Reading side-chain swaps in a minibinder against a PadR-family protein

A proline lies in the midst of this binding site, set in a helix with charged and polar residues nearby. It belongs to the target, a transcription regulator PadR N-terminal domain-containing protein, and facing it is an 83-residue minibinder. Nothing here is measured in the laboratory; structures and binding effects alike are computed predictions.

Target sequence: MYDLTGFQRDLLYVIGGLDDPHGLALKAELEGYYDTEIHHGRLYPNLDTLVDKGLVEKLQMDRRTNLYKLTARGQREIDARREWEQQYLRDTLSAA

Starting binder: QDYTVEYRPYDEDDEEPIIKVKFGKNILKGYPEEKDDVKRLWFYLETEVNGVIFNIFVGEADVSNMSEDQIIELALKVVDRVQ

Folding the sequences together gives this model.
């Protein structure tokens, strides 16, 4: 998780939240959150990096299109990050 | 150094790279994108350092007016630059 860029982390979360998305579904989801266009040259190399790191599995759906899903390790990394960050989110408002 | 070159016809909807050049443990990958009638390739270098795999952005190029042979020649020049 800490060795990922913010974009790679956002990709990991969106992959975990959708049901085996293909690349265009991931693109559309993140464009909605970022409110800006995401180029293929940013999206697909970063997906391949997550696959290379063992966090995402790429399954060929057809000649052009892959499905992406979290590996068991990818799911564990998300769970660990969410547990770690929650301790800081709960306490920040009470200290004001 | 021996190069293995894989090329497939340019298809902007392709989620896979249309060109790969393998040299040693490295792979140069060219990802397609067409926008506003410009066909681009985004080049990434896949490399391994101490068992860790990296994908490093090394450049982009407009290939709209290039033949297959010219695209392969471009990729080989990029390989030479990153060595």

Every swap is made in the binder, and each variant is built on the current lead and compared with it. The starting binder is the first lead, and swaps carry forward only where stated. Both chains have a Tyr44, so watch which is meant.

1. Binder Tyr44, on strand 4, hydrogen-bonds to the backbone of target Gly41 and rests against target Pro45. What does threonine in place of Tyr44 do to the interaction? Prediction: Nothing notable; the modelled interaction holds. Threonine keeps the proline contact but loses the hydrogen bond, which suggests that this bond is dispensable or offset by new contacts, such as a salt bridge from binder Lys29 to target Asp48.

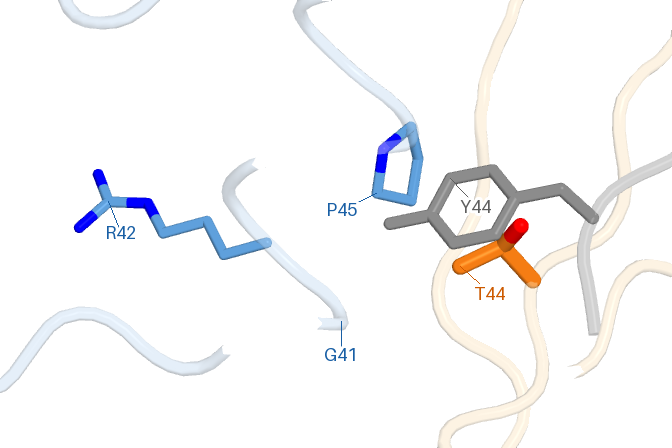
Threonine (orange) in place of binder Tyr44 (gray), with target Gly41, Arg42 and Pro45 in blue. Here and below, any dashes link polar atoms that lie close in one sampled model; some don't hold up in repeat predictions, and the text doesn't count them.

2. Binder Glu15, in a loop, hydrogen-bonds to target Gly23, Arg64, Asn66 and Tyr68 and lies against target Tyr44 and Thr65. Is tryptophan in place of Glu15 a gain-of-affinity swap? Prediction: No, computed affinity falls. The variant cannot be placed reliably on the target, perhaps because the large ring crowds this spot.

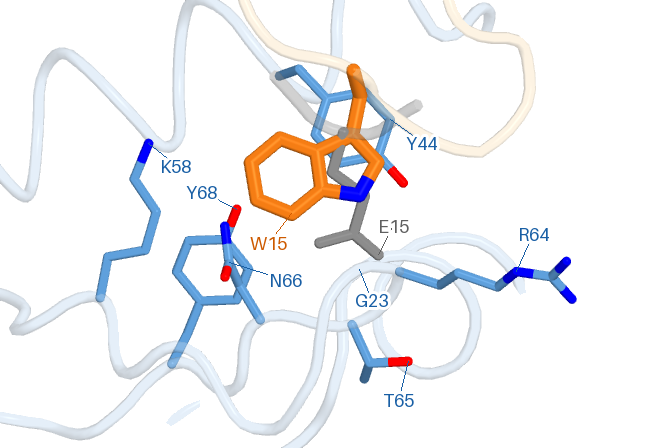
Tryptophan in place of binder Glu15, with target Tyr44, Asn66 and Tyr68.

3. Binder Glu15 holds that same network, while Glu33 on strand 3 hydrogen-bonds to target His39 and the His40 backbone. Do glutamine in place of Glu15 and leucine in place of Glu33 improve recognition of the target? Prediction: No, predicted recognition worsens. No dependable binding arrangement emerges. Disturbed polar contacts are a plausible cause, but either swap could be responsible.

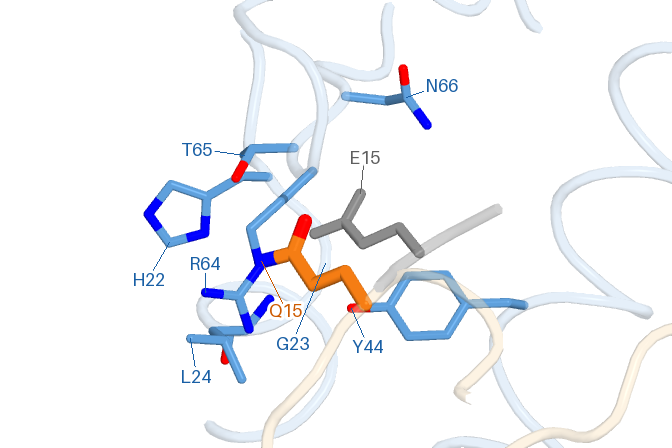
Glutamine in place of binder Glu15, with target Gly23, Tyr44 and Asn66.

4. Return to binder Tyr44, which meets target Gly41 and Pro45. What does lysine in its place do to the interaction? Prediction: It loosens the modelled interaction. The binder's position becomes uncertain; a flexible, charged chain is probably a poor partner for the nonpolar proline ring.

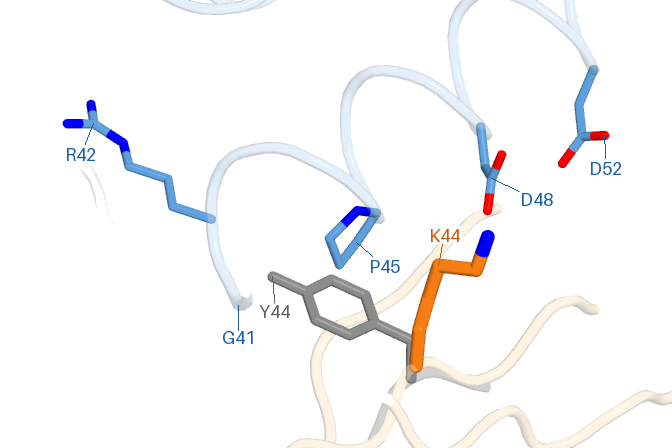
Lysine in place of binder Tyr44, laid onto the earlier design's pose, with target Gly41, Pro45 and Asp48.

5. Binder Lys35, on strand 3, forms a salt bridge with target Glu37. Does arginine in place of Lys35 raise affinity? Prediction: No, expected affinity is about the same. Arginine gives up the bridge to lean on and hydrogen-bond with target His39, apparently an even trade.

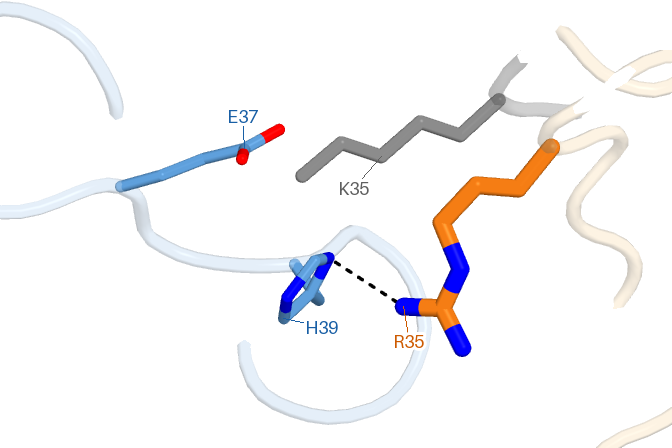
Arginine in place of binder Lys35, with target Glu37 and His39.

6. Binder Pro9, in a loop, has no lasting target contact, while Trp42 on strand 4 covers target Gly41. Do tryptophan in place of Pro9 and tyrosine in place of Trp42 confer better recognition? Prediction: No, computed recognition declines. The complex has no trustworthy geometry. A looser loop or a smaller ring over the glycine might explain this, but the two effects cannot be separated.

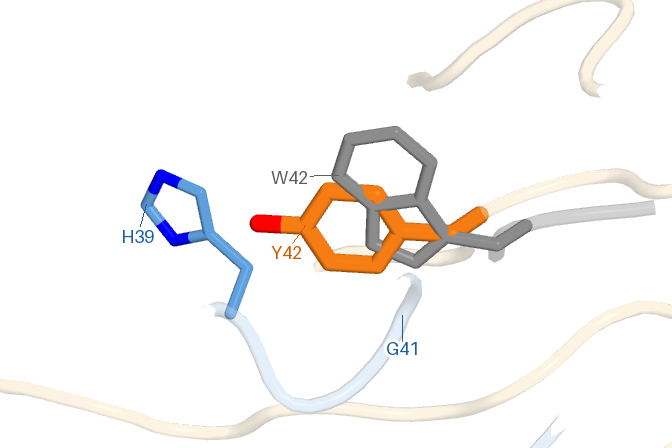
Tyrosine in place of binder Trp42, with target His39 and Gly41.

7. Binder Lys35 still pairs with target Glu37 in the current lead. How does glutamine in place of Lys35 affect the interaction? Prediction: Very little; the predicted interaction holds. Glutamine only grazes target His39, so the lost salt bridge seems to contribute little, though new backbone hydrogen bonds elsewhere may compensate.

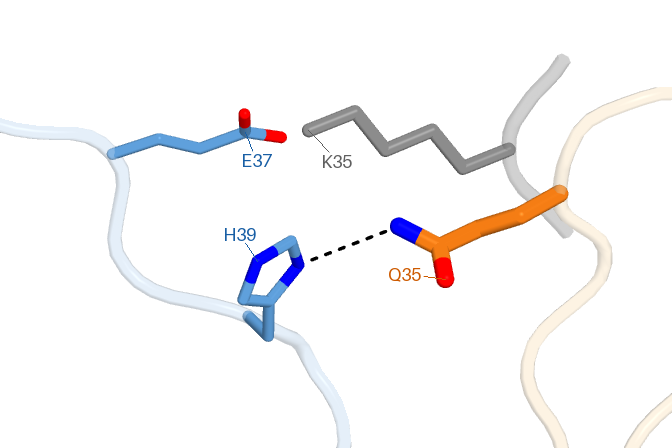
Glutamine in place of binder Lys35, with target Glu37 and His39.

8. Binder Glu16, in the loop, makes a salt bridge with target Lys58 and a hydrogen bond to target Asn66. Is leucine in place of Glu16 a gain-of-affinity swap? Prediction: No, it reduces predicted affinity. The variant finds no clear seat on the target, probably because leucine can supply neither polar interaction.

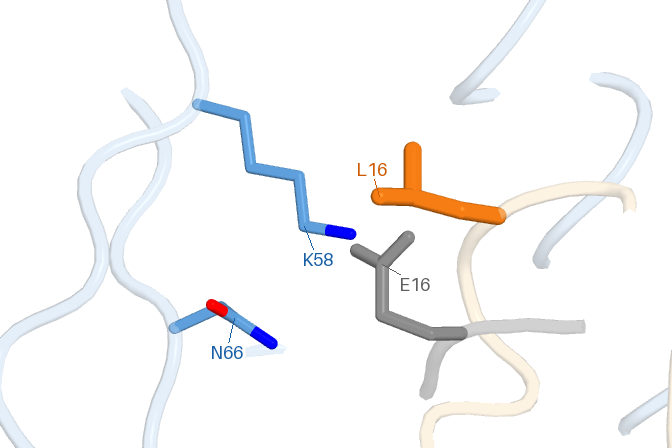
Leucine in place of binder Glu16, with target Lys58 and Asn66.

9. Binder Asp14 only brushes target Arg63 and Arg64, whereas its loop neighbor Glu15 has its web of hydrogen bonds. Do leucine in place of Asp14 and glycine in place of Glu15 improve recognition? Prediction: Yes, modelled recognition improves, and both swaps enter the current lead. Leu14 settles against target Tyr44, while Gly15 keeps only faint contacts. Glycine may let the loop bend so that leucine can bury nonpolar surface, but neither swap can be credited alone.

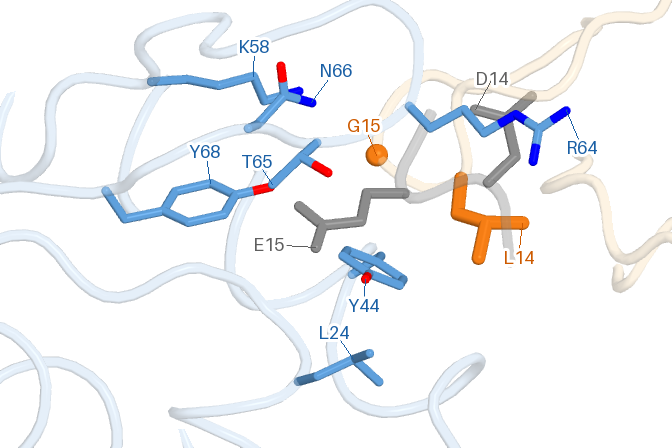
Leucine and glycine in place of binder Asp14 and Glu15, with target Tyr44, Arg64 and Asn66.

10. Binder Leu14 now rests on target Tyr44. What does phenylalanine in place of Leu14 do to the interaction? Prediction: It weakens the computed interaction. The ring merely skims target Leu24, Tyr44, Arg64 and Asn66, suggesting that shape matters here as well as nonpolar character.

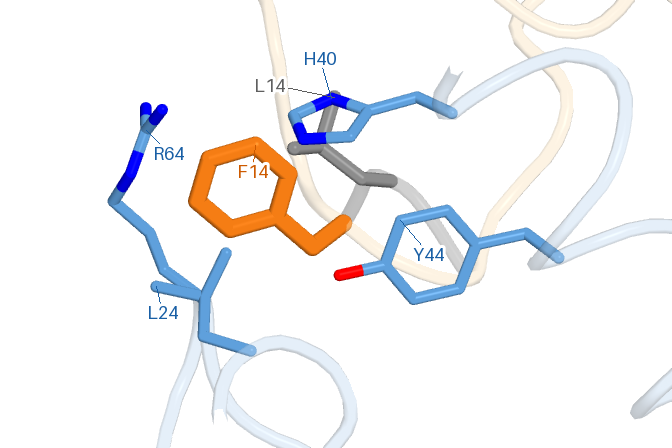
Phenylalanine in place of binder Leu14, with target Leu24, Tyr44 and Arg64.

11. Binder Glu33 lies against target His40, and Glu46 on strand 4 sits near the like charge of target Asp52. Do phenylalanine in place of Glu33 and histidine in place of Glu46 increase affinity? Prediction: No, expected affinity drops. Phe33 still meets target His40, and His46 has no stable partner. Removing the repulsion should help, so the contacts do not explain the loss.

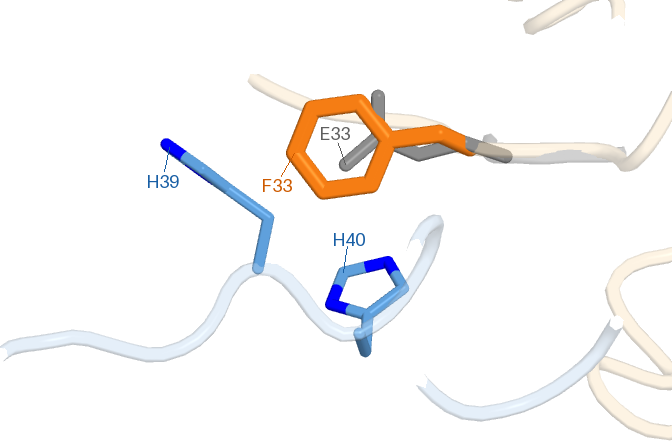
Phenylalanine in place of binder Glu33, with target His39 and His40.

12. Binder Gly51, in a loop, lightly touches target Asp3 and Lys53. Does arginine in place of Gly51 confer better recognition? Prediction: No, predicted recognition is far worse. No reliable complex results. The turn may need glycine's backbone freedom, or arginine may crowd and repel target Lys53.

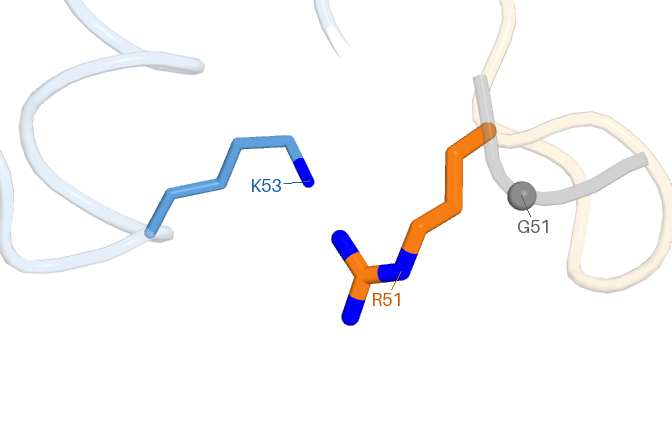
Arginine in place of binder Gly51, laid onto the earlier design's pose, with target Lys53.

13. Binder Gly15 grazes target Tyr44, Asp48, Lys58 and Tyr68, and binder Trp42 now leans on target His39. What do proline in place of Gly15 and tyrosine in place of Trp42 do to the interaction? Prediction: They loosen the modelled interaction greatly. The binder's placement is left in doubt. Proline could lock the loop into an unsuitable shape, although the tyrosine may share the blame.

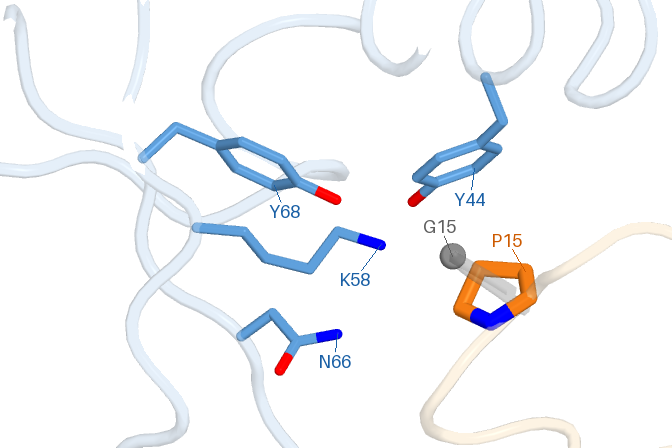
Proline in place of binder Gly15, with target Tyr44, Lys58, Asn66 and Tyr68.

14. Binder Tyr44 now hydrogen-bonds to the backbone of target Gly41 and Arg42 and presses on both, along with Pro45. Is histidine in place of Tyr44 a gain-of-affinity swap? Prediction: Yes, computed affinity improves greatly, and this variant becomes the current lead. Histidine keeps the Gly41 bond and the Pro45 contact. Elsewhere, binder Leu14 reaches target Gln60 and binder Lys29 pairs with target Asp52. The smaller ring may let the binder seat better, though the contacts do not fully explain so large a gain.

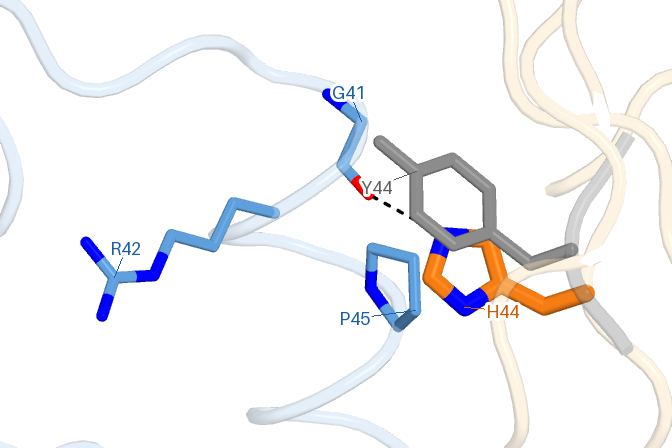
Histidine in place of binder Tyr44, with target Gly41, Arg42 and Pro45.

15. Binder Gly15 makes only glancing contact with target Tyr44. Does valine in place of Gly15 improve recognition? Prediction: No, modelled recognition worsens. Valine fits against target Tyr44 and Arg64, but binder Leu14 loses its hold on target Gln60, Arg64 and Thr65. The added side chain seems to cost its neighbor more than it contributes.

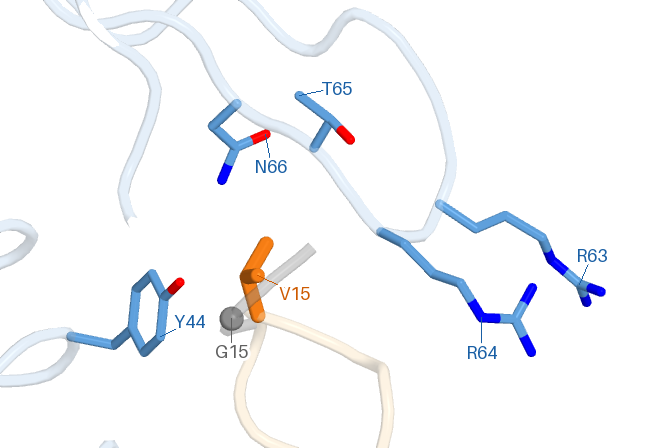
Valine in place of binder Gly15, with target Tyr44, Arg64 and Thr65.

16. Binder Glu46 lies against target Asp52, acid beside acid. What does phenylalanine in place of Glu46 do to the interaction? Prediction: It tightens the predicted interaction, and the swap joins the current lead. The ring covers target Pro45 and Asp48. Binder Glu33 and Asn55 regain hydrogen bonds to target His39 and Thr49, respectively, while binder Lys29 loses its salt bridge. The likely benefit is new packing together with relief from charge repulsion.

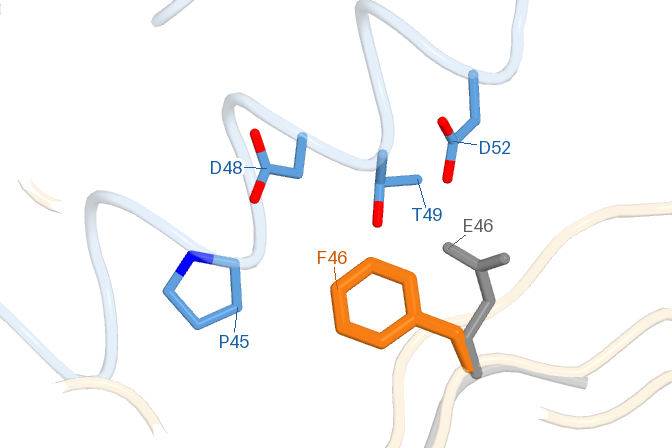
Phenylalanine in place of binder Glu46, with target Pro45, Asp48 and Asp52.

17. Binder Glu12, in the loop, just reaches target His40, and binder Lys35 bridges to target Glu37. Do glutamine in place of Glu12 and isoleucine in place of Lys35 raise affinity? Prediction: No, expected affinity is essentially unchanged. Gln12 and Ile35 only brush target His40 and His39, and binder Glu33 loses its His39 bond. Neither of the removed charges appears essential.

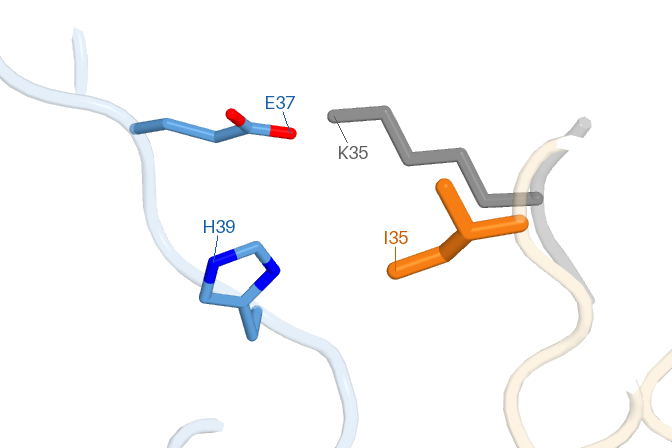
Isoleucine in place of binder Lys35, with target Glu37 and His39.

18. Binder Asp13, in the loop, lies along target Arg64 and forms a salt bridge with it. Does arginine in place of Asp13 confer better recognition? Prediction: No; computed recognition is about the same. Arg13 stays against Arg64 despite their like charges. Perhaps water screens this pair, so that charge matters little.

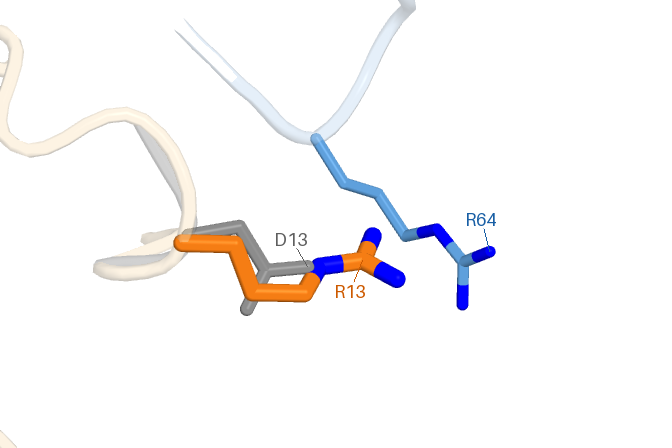
Arginine in place of binder Asp13, with target Arg64.

19. Binder His44 hydrogen-bonds to the backbone of target Gly41 and rests on target Pro45. What does threonine in place of His44 do to the interaction? Prediction: Nothing notable; the modelled interaction holds, and histidine stays. Threonine keeps only the proline contact, while the backbone of binder Pro32 gains a bond to target His40. Threonine matches tyrosine in the starting binder and histidine here, so this position's preferences probably depend on the surrounding swaps.

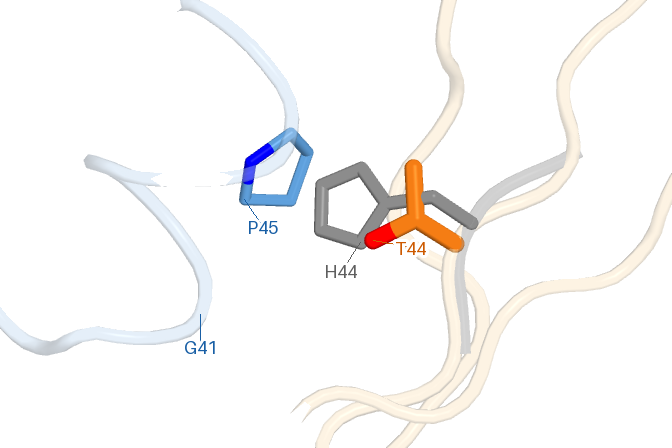
Threonine in place of binder His44, with target Gly41 and Pro45.

The best design overall is variant 16, with leucine in place of Asp14, glycine in place of Glu15, histidine in place of Tyr44 and phenylalanine in place of Glu46. Its predicted binding is far better than the starting binder's, and its interface is modelled with confidence.

Final binder: QDYTVEYRPYDEDLGEPIIKVKFGKNILKGYPEEKDDVKRLWFHLFTEVNGVIFNIFVGEADVSNMSEDQIIELALKVVDRVQ

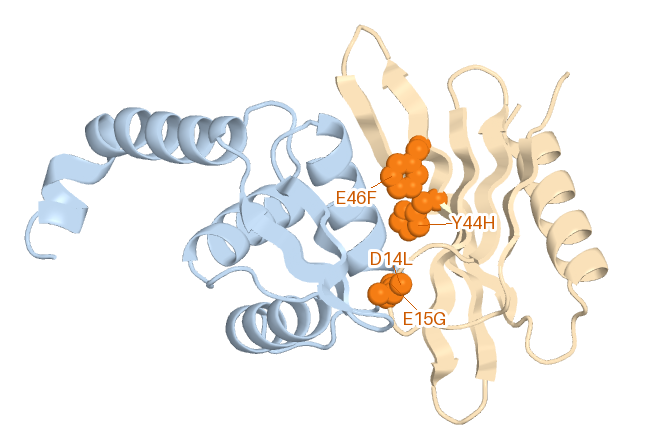
The whole final complex, with the target pale blue, the binder pale orange and side chains that differ from the start as orange spheres.

What does this target want from a binder? The predictions favor covering the helix around target Pro45 with rings: binder Tyr31, His44 and Phe46, with threonine an acceptable alternative at position 44. Binder Glu33 and Trp42 meet the target's His39 to Gly41 stretch, while binder Ile53 and Asn55 add packing and hydrogen bonds farther along, though none of these is tested alone. In the binder's loop, the predictions favor leucine at 14, against target Gln60 and Arg63 to Thr65, glycine at 15, and glutamate at 16 facing target Lys58 and Asn66. Binder positions 12, 13 and 35 tolerate the swaps tried.

The predictions disfavor an aromatic ring at binder position 14, a bulky or rigid residue at 15, a nonpolar one at 16, lysine at 44, an acid at 46 beside target Asp52, and arginine in place of Gly51.